Client: The target is an HK97 gp10 family phage protein from Lactobacillaceae.

Target sequence: MAGFTIDDAEFQAWTDRVNSKIATESVKHGLEVTMQRVKAQSMKAVKSRTPVDTGHLRQTWHADGPFITGTVIAIKLYNNTEYAPFVENGHRTRGGGGWVEGRFMLKDTVVEVEGQMPQLIAPSLERALRGLLD

Starting minibinder: QKFEAEFGADLDPENPEEIFSVKFDDENPTETKRKNFSEKEKKIVKIAAAIFALESGSKTAKKILKKLL

This is the structural model for those sequences.
């Protein structure tokens, strides 16, 4: 972009090509597809981090979304098992004399997946933009 | 007593470098670290966010696209 300028006429012609509803829906669709993959990856990652000896907990993860509101696109990852926060954050041993360190399966999953989002989102958006960026 | 996280991306063309927000279902919501986009990825995301905002008629989105192209 350095060393180049677009005059107003060139820019108006380009925005007319992009301003079609088909182009904006193509970008939206690409984001939705990508976030469905993010959702699936999040489920896989959180399940793999959940202790095997709590098989009910591992099987009880749910993911909702993607949700699109304005410029925000999000997913929700949750588990309604009542003891899940104790497995996540740590708890006392059954005899009460010690402490079991937290597993942080949800926290670590979110950190991992958000760190990967640019690599997941950018290629999908590039494909959607291809016909729009002559 | 919800054990959940909501996370994603805010593709706001006016704030393209804002941190993606993470909300745990507790009383003290936590933001994650800023995302590590490469410069190519940042440009692609900014262009897509601006195109995404054109549907609403945003003049800011048009300015951003003109600058990037």
């Amino acid at each position: 972009m350095a060393g180049f300028t677009i005059d107003d006429a060139e820019f108006q012609a380009w925005t007319d090509r992009v301003n079609s509803k088909i182009a904006t829906e193509s970008v939206k669709h690409g984001l939705e597809v990508t976030m469905q993959r993010v959702k699936a990856q999040s489920m896989k990652a959180v399940k793999s981090r959940t202790p095997v000896d709590t098989g009910h907990l591992r099987q009880t993860w749910h993911a909702d979304g993607p949700f699109i509101t304005g410029t925000v696109i999000a997913i929700k990852l949750y588990n309604n098992t009542e003891y899940a926060p104790f497995v996540e954050n740590g708890h006392r041993t059954r005899g009460g004399g010690g402490w079991v360190e937290g597993r942080f399966m949800l926290k670590d999953t979110v950190v991992e997946v958000e760190g990967q989002m640019p690599q997941l989102i950018a290629p999908s958006l590039e494909r959607a933009l291809r016909g729009l960026l002559d | 007593q919800k054990f959940e996280a909501e996370f994603g991306a805010d593709l706001d063309p006016e704030n393209p470098e804002e941190i993606f927000s993470v909300k745990f279902d507790d009383e003290n919501p936590t933001e994650t670290k800023r995302k590590n986009f490469s410069e190519k990825e940042k440009k692609i995301v900014k262009i897509a966010a601006a195109i995404f905002a054109l549907e609403s008629g945003s003049k800011t989105a048009k300015k951003i696209l003109k600058k990037l192209l």

Consultant: All structures and binding changes here are computed predictions, not measurements.

Client: The first variant changes the binder's phenylalanine 24 to lysine and lysine 63 to glutamate. What happens?

Consultant: The modelled interface holds level, so the starting design remains the current lead. Binder Phe24 rests against target Leu106 and Lys107, whereas lysine finds no lasting partner, suggesting that this loop contact is dispensable. Position 63 stays clear of the target with either charge.

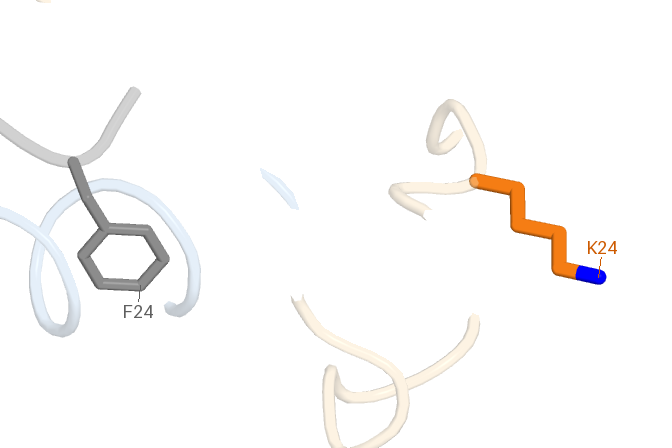
Phenylalanine 24 to lysine, with the old side chain gray and the new one orange; target residues, blue in these close-ups, are too distant to appear. Here and below, any dashes link polar atoms that lie close in one sampled model; some don't hold up in repeat predictions, and the text doesn't count them.

Client: What about phenylalanine 7 to glycine with glutamate 55 to glutamine?

Consultant: This is predicted to bind worse, with no reliable placement on the target. Phe7, on the binder's first strand, covers target Ile75, Leu77, Val110, Val113 and Met117. Glycine would leave that hydrophobic patch bare, while glutamine cannot keep binder Glu55's salt bridge to target Lys28. Either loss could matter.

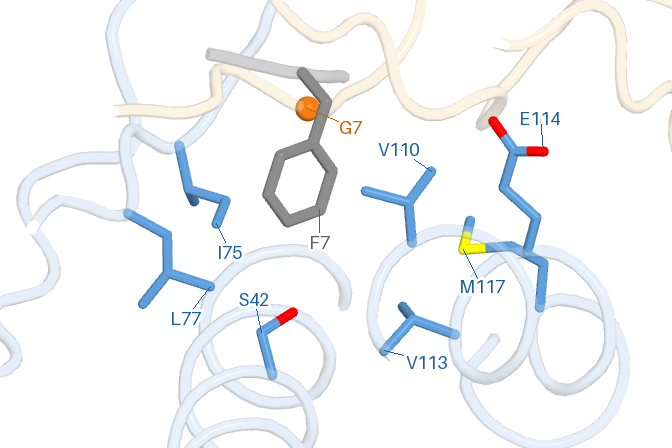
Phenylalanine 7 to glycine, among target Ile75, Leu77, Val110, Val113 and Met117.

Client: And lysine 67 to valine?

Consultant: Predicted binding is essentially unchanged. Neither side chain, in the binder's second helix, settles against the target.

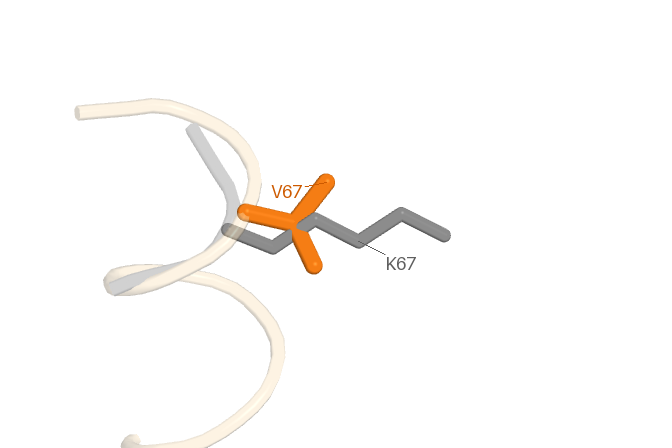
Lysine 67 to valine, with no target residue near enough to show.

Client: How does alanine 48 to glutamine fare?

Consultant: The modelled interface deteriorates. Ala48, in the binder's first helix, sits against target Leu125. The glutamine variant has no dependable docked arrangement, so I can only infer that a long polar side chain fits this hydrophobic spot poorly.

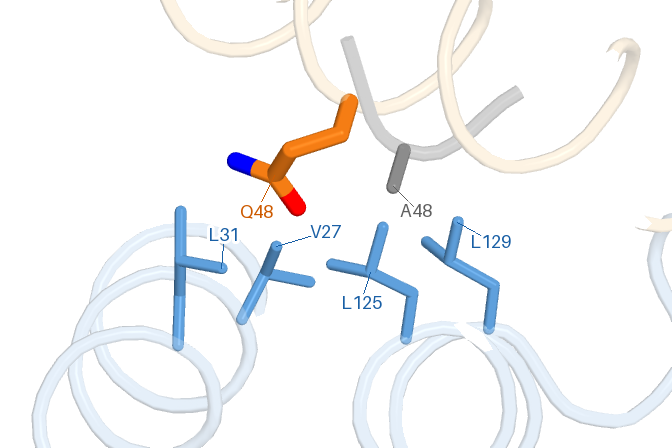
Alanine 48 to glutamine, near target Val27, Leu31, Leu125 and Leu129.

Client: Suppose we change phenylalanine 7 to leucine and lysine 62 to glutamine.

Consultant: Predicted binding stays about the same. Binder Leu7 keeps the backbone hydrogen bond to target Ile75 and still touches Ile75, Val113 and Met117, though it covers less than the ring does. A sizeable hydrophobic residue may be enough here. Binder position 62 only grazes the target either way.

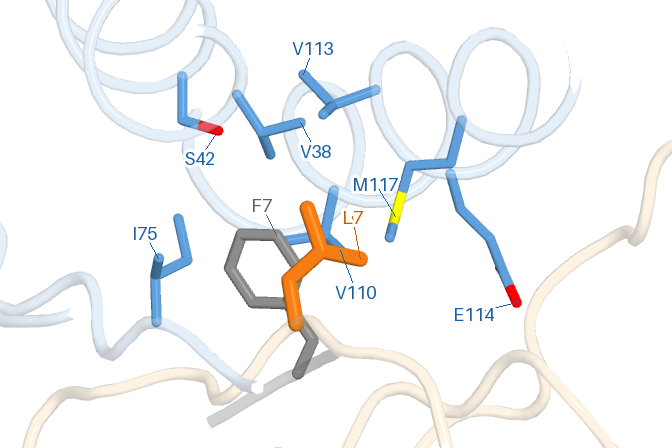
Phenylalanine 7 to leucine, beside target Ile75, Val113 and Met117.

Client: What does glutamate 4 to aspartate do?

Consultant: It leaves the modelled interface about level. Both residues, on the binder's first strand, lie against target Lys76 and Tyr78. Aspartate adds a salt bridge to Lys76, but such pairs compete with water and often contribute little.

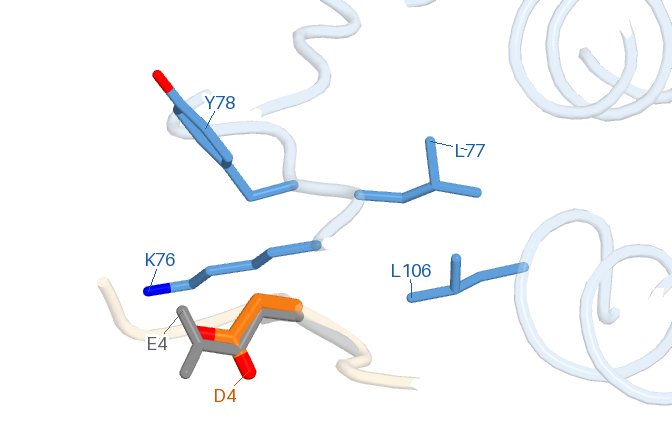
Glutamate 4 to aspartate, beside target Lys76 and Tyr78.

Client: Next, alanine 5 to arginine with glutamate 41 to phenylalanine?

Consultant: There is no real change in predicted binding. Binder Arg5 keeps the backbone bond to target Leu77 and the contact with Leu106, and also reaches Val110. In the binder's first helix, Phe41 retains target Ala122 but loses Pro118. The replacements may offset each other or both matter little.

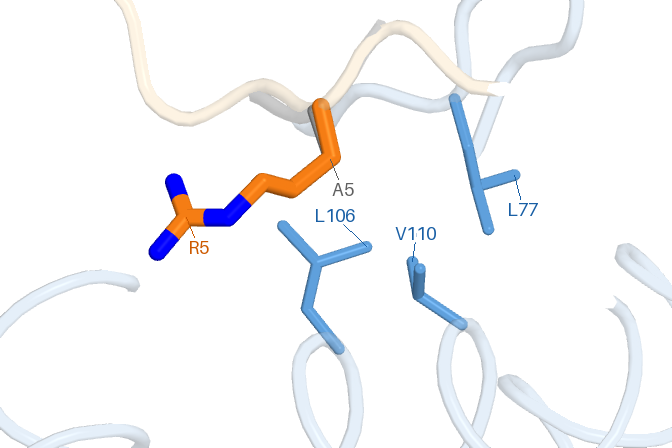
Alanine 5 to arginine, near target Leu77, Leu106 and Val110.

Client: And phenylalanine 3 to tyrosine together with phenylalanine 20 to tyrosine?

Consultant: The modelled interface improves, making this the current lead. Binder Tyr3 stays against target Pro85 and Leu106 and adds a hydrogen bond to Glu88, which suits its new hydroxyl. On the binder's second strand, Phe20 only brushes target Glu114, whereas Tyr20 lies along Glu114, Met117, Pro118 and Ile121. Either tyrosine could be responsible, and both carry forward.

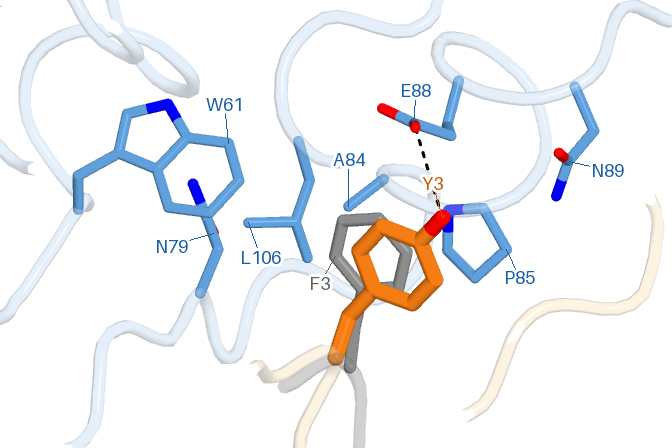
Phenylalanine 3 to tyrosine, among target Trp61, Pro85, Glu88 and Leu106.

Client: What comes of glutamate 18 to isoleucine?

Consultant: It is predicted to bind far better and becomes the current lead. Glu18, on the binder's second strand, has no stable partner, while isoleucine settles onto target Met117 and Pro118. The likely benefit is covering nonpolar surface that a carboxylate suits poorly.

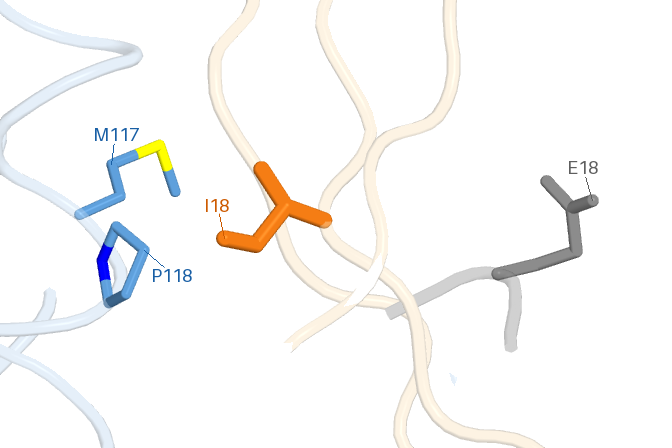
Glutamate 18 to isoleucine, beside target Met117 and Pro118.

Client: How about alanine 5 to serine and phenylalanine 52 to proline?

Consultant: The modelled interface deteriorates sharply. Binder Ser5 keeps alanine's contacts with target Leu77 and Leu106. Binder Pro52 touches target Ala23 instead of Lys28, and the whole binder shifts, with its Tyr3 leaving target Trp61 and Ala84. Proline tends to disrupt helices, so I suspect it, though serine's share cannot be separated.

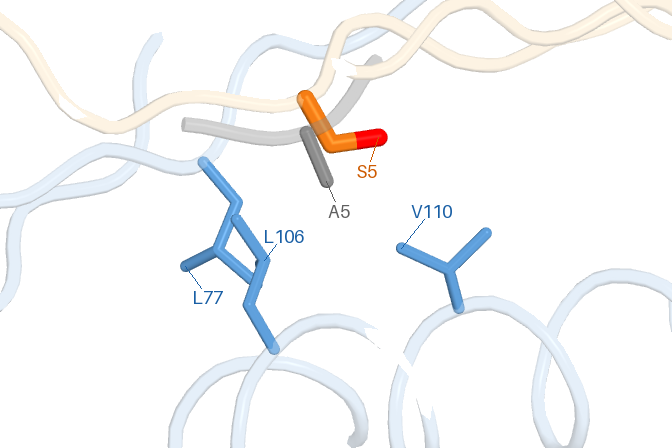
Alanine 5 to serine, near target Leu77, Leu106 and Val110.

Client: And leucine 11 to glutamine?

Consultant: Predicted binding is far worse, and the binder's position becomes uncertain. Leu11, just past the binder's first strand, nestles against target Leu31 while its backbone bonds to Thr71. A polar amide is probably a poor substitute for this hydrophobic anchor.

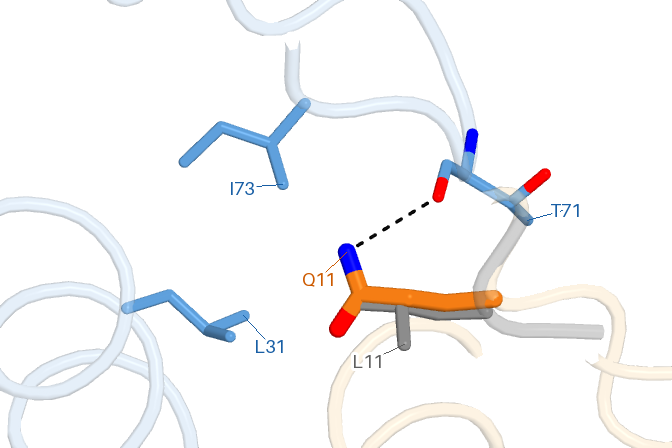
Leucine 11 to glutamine, near target Leu31, Thr71 and Ile73.

Client: What happens with alanine 48 to valine?

Consultant: This variant is predicted to bind worse. Binder Val48 keeps alanine's contacts with target Leu125 and Leu129 and adds Val27, but neighboring binder Val45 loses Leu125. Since glutamine also does worse, space may be tight here, and valine is less comfortable in a helix than alanine.

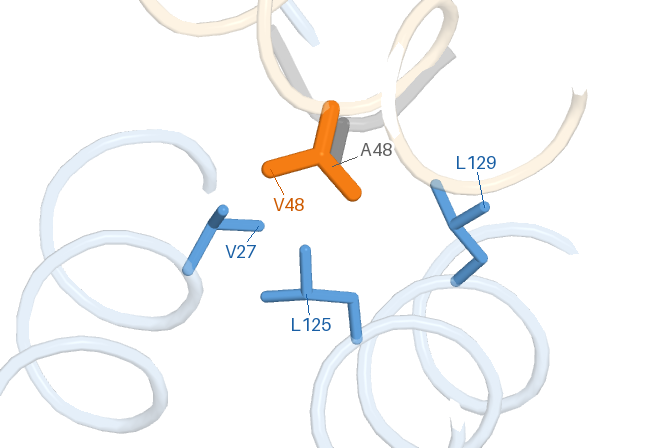
Alanine 48 to valine, against target Val27, Leu125 and Leu129.

Client: Now phenylalanine 7 to arginine with lysine 66 to phenylalanine?

Consultant: The modelled interface deteriorates greatly, with no trustworthy binding arrangement. Arginine would put a charge into the hydrophobic patch around target Ile75, Val113 and Met117, while binder Phe66 cannot keep lysine's salt bridge to target Asp8. Burying the charge seems the likelier problem, but this pair cannot establish that.

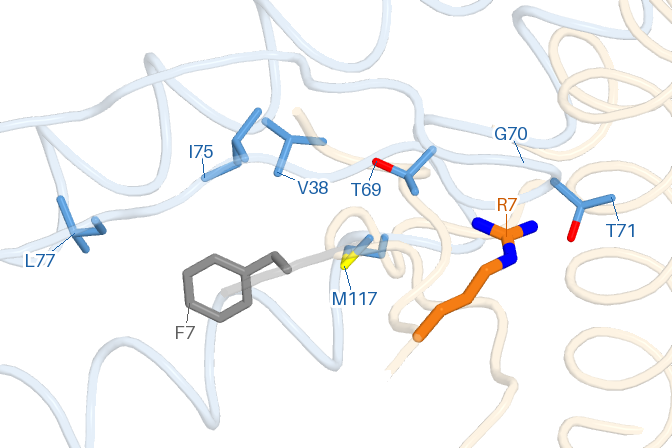
Phenylalanine 7 to arginine, laid onto the earlier pose near target Val38, Ile75, Leu77 and Met117.

Client: What of alanine 48 to aspartate plus leucine 54 to threonine?

Consultant: It is predicted to bind far worse, again without a credible placement. Binder Asp48 would bring a charge against target Leu125 and Leu129, and binder Thr54 is smaller and more polar than the leucine touching target Val18. Both plausibly weaken the first helix's hydrophobic face.

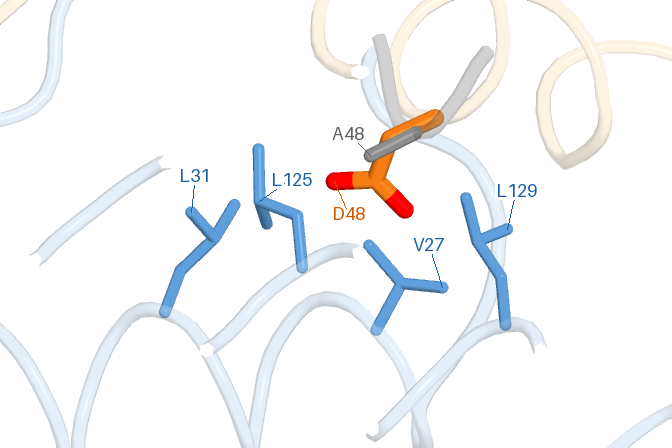
Alanine 48 to aspartate, near target Val27, Leu31, Leu125 and Leu129.

Client: And lysine 23 to leucine with lysine 35 to tyrosine?

Consultant: The modelled interface deteriorates. Binder Leu23 reaches target Leu106 and Lys107, where lysine has no regular contact. On the binder's third strand, Tyr35 still touches target Glu114 but gives up lysine's salt bridge to it. That loss may outweigh the added contact, though neither replacement is seen alone.

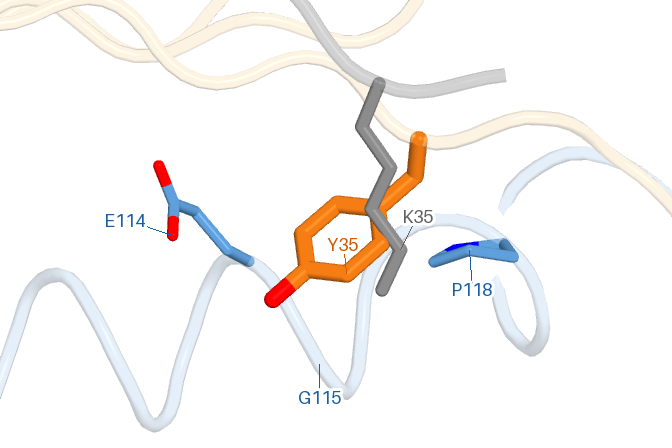
Lysine 35 to tyrosine, beside target Glu114 and Pro118.

Client: What about lysine 66 to glutamate?

Consultant: Predicted binding hardly moves. Binder Glu66 still touches target Phe11 but loses the salt bridge to Asp8. That bridge appears dispensable, which points further toward arginine as the trouble in the earlier variant with Arg7 and Phe66.

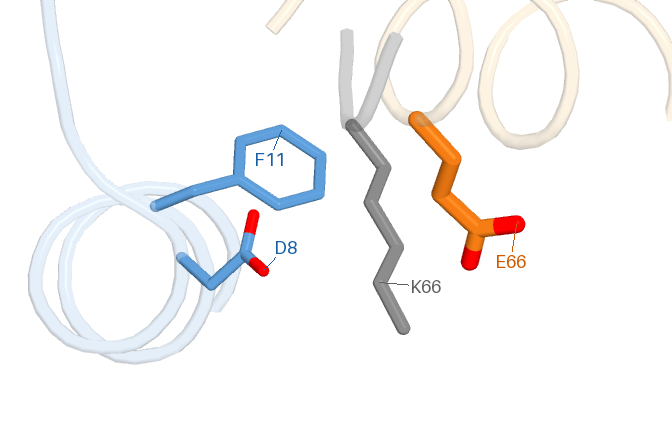
Lysine 66 to glutamate, near target Asp8 and Phe11.

Client: How does alanine 9 to isoleucine turn out?

Consultant: The modelled interface improves, and this becomes the current lead. Binder Ala9 offers only a backbone hydrogen bond to target Ile73. Isoleucine keeps it and reaches the side chains of target Met35, Ile73 and Ile121. It probably fills spare hydrophobic space, and its branched shape suits a strand.

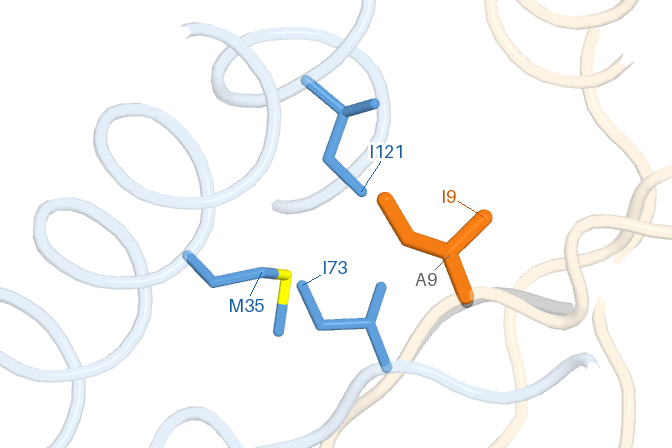
Alanine 9 to isoleucine, among target Met35, Ile73 and Ile121.

Client: And glutamate 4 to aspartate, now with aspartate 10 to serine?

Consultant: The predicted binding is much the same. Binder Asp4 again forms a salt bridge with target Lys76. Binder Ser10 loses aspartate's hydrogen bond to target Thr71 and only skims Val72. Since Asp4 alone makes little difference earlier, that bond seems minor too.

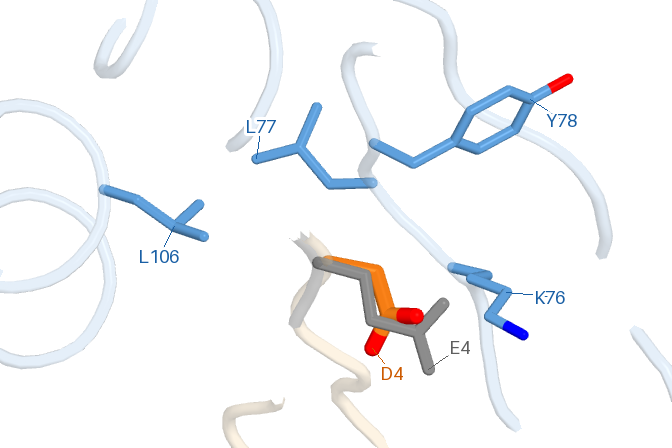
Glutamate 4 to aspartate, next to target Lys76 and Tyr78.

Client: What about glutamate 4 to arginine with alanine 5 to valine?

Consultant: This is predicted to bind better and takes over as the current lead. Binder Arg4 keeps target Tyr78 but leaves Lys76, which now hydrogen bonds to binder Gln1. Binder Val5 retains its backbone bond and nestles among target Leu77, Leu106 and Val110. A branched hydrophobic residue plausibly suits that strand position, but the credit belongs to the pair.

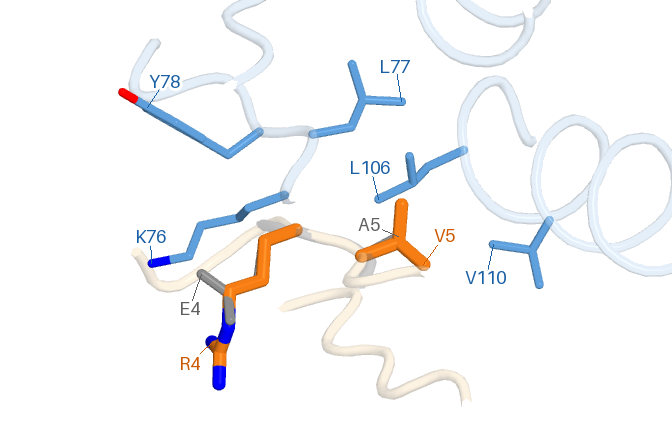
Alanine 5 to valine and glutamate 4 to arginine, beside target Lys76, Leu77, Tyr78, Leu106 and Val110.

Client: Which design is best overall?

Consultant: That last variant, which is predicted to bind far better than the start. It carries the replacements Tyr3, Arg4, Val5, Ile9, Ile18 and Tyr20.

Final sequence: QKYRVEFGIDLDPENPEIIYSVKFDDENPTETKRKNFSEKEKKIVKIAAAIFALESGSKTAKKILKKLL

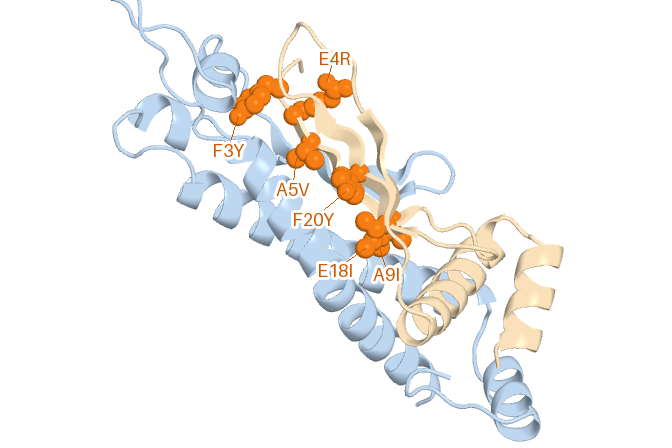
The whole final complex, with the target pale blue, the binder pale orange and the changed side chains as orange spheres.

Client: What does this target want from a binder?

Consultant: The predictions favor a strand paired along the target's Thr71 to Asn79 stretch, with backbone hydrogen bonds from binder positions 3, 5, 7, 9 and 11. Their side chains are best largely hydrophobic: tyrosine at 3, reaching target Glu88; valine at 5, alongside Arg4; phenylalanine or leucine at 7; isoleucine at 9; and leucine at 11.

On the second strand, they favor isoleucine at 18, covering target Met117 and Pro118, and Tyr20 as Tyr3's companion. The first helix does best with small Ala48 against target Leu125 and with Leu54 and Phe52 intact. Binder Lys35, paired with target Glu114, seems worth keeping, while salt bridges from binder positions 4 and 66 appear to add little.

They disfavor glutamine at binder position 11 and every larger residue tried at 48. On the less certain evidence of paired replacements, they also disfavor glycine or arginine at 7 and proline at 52.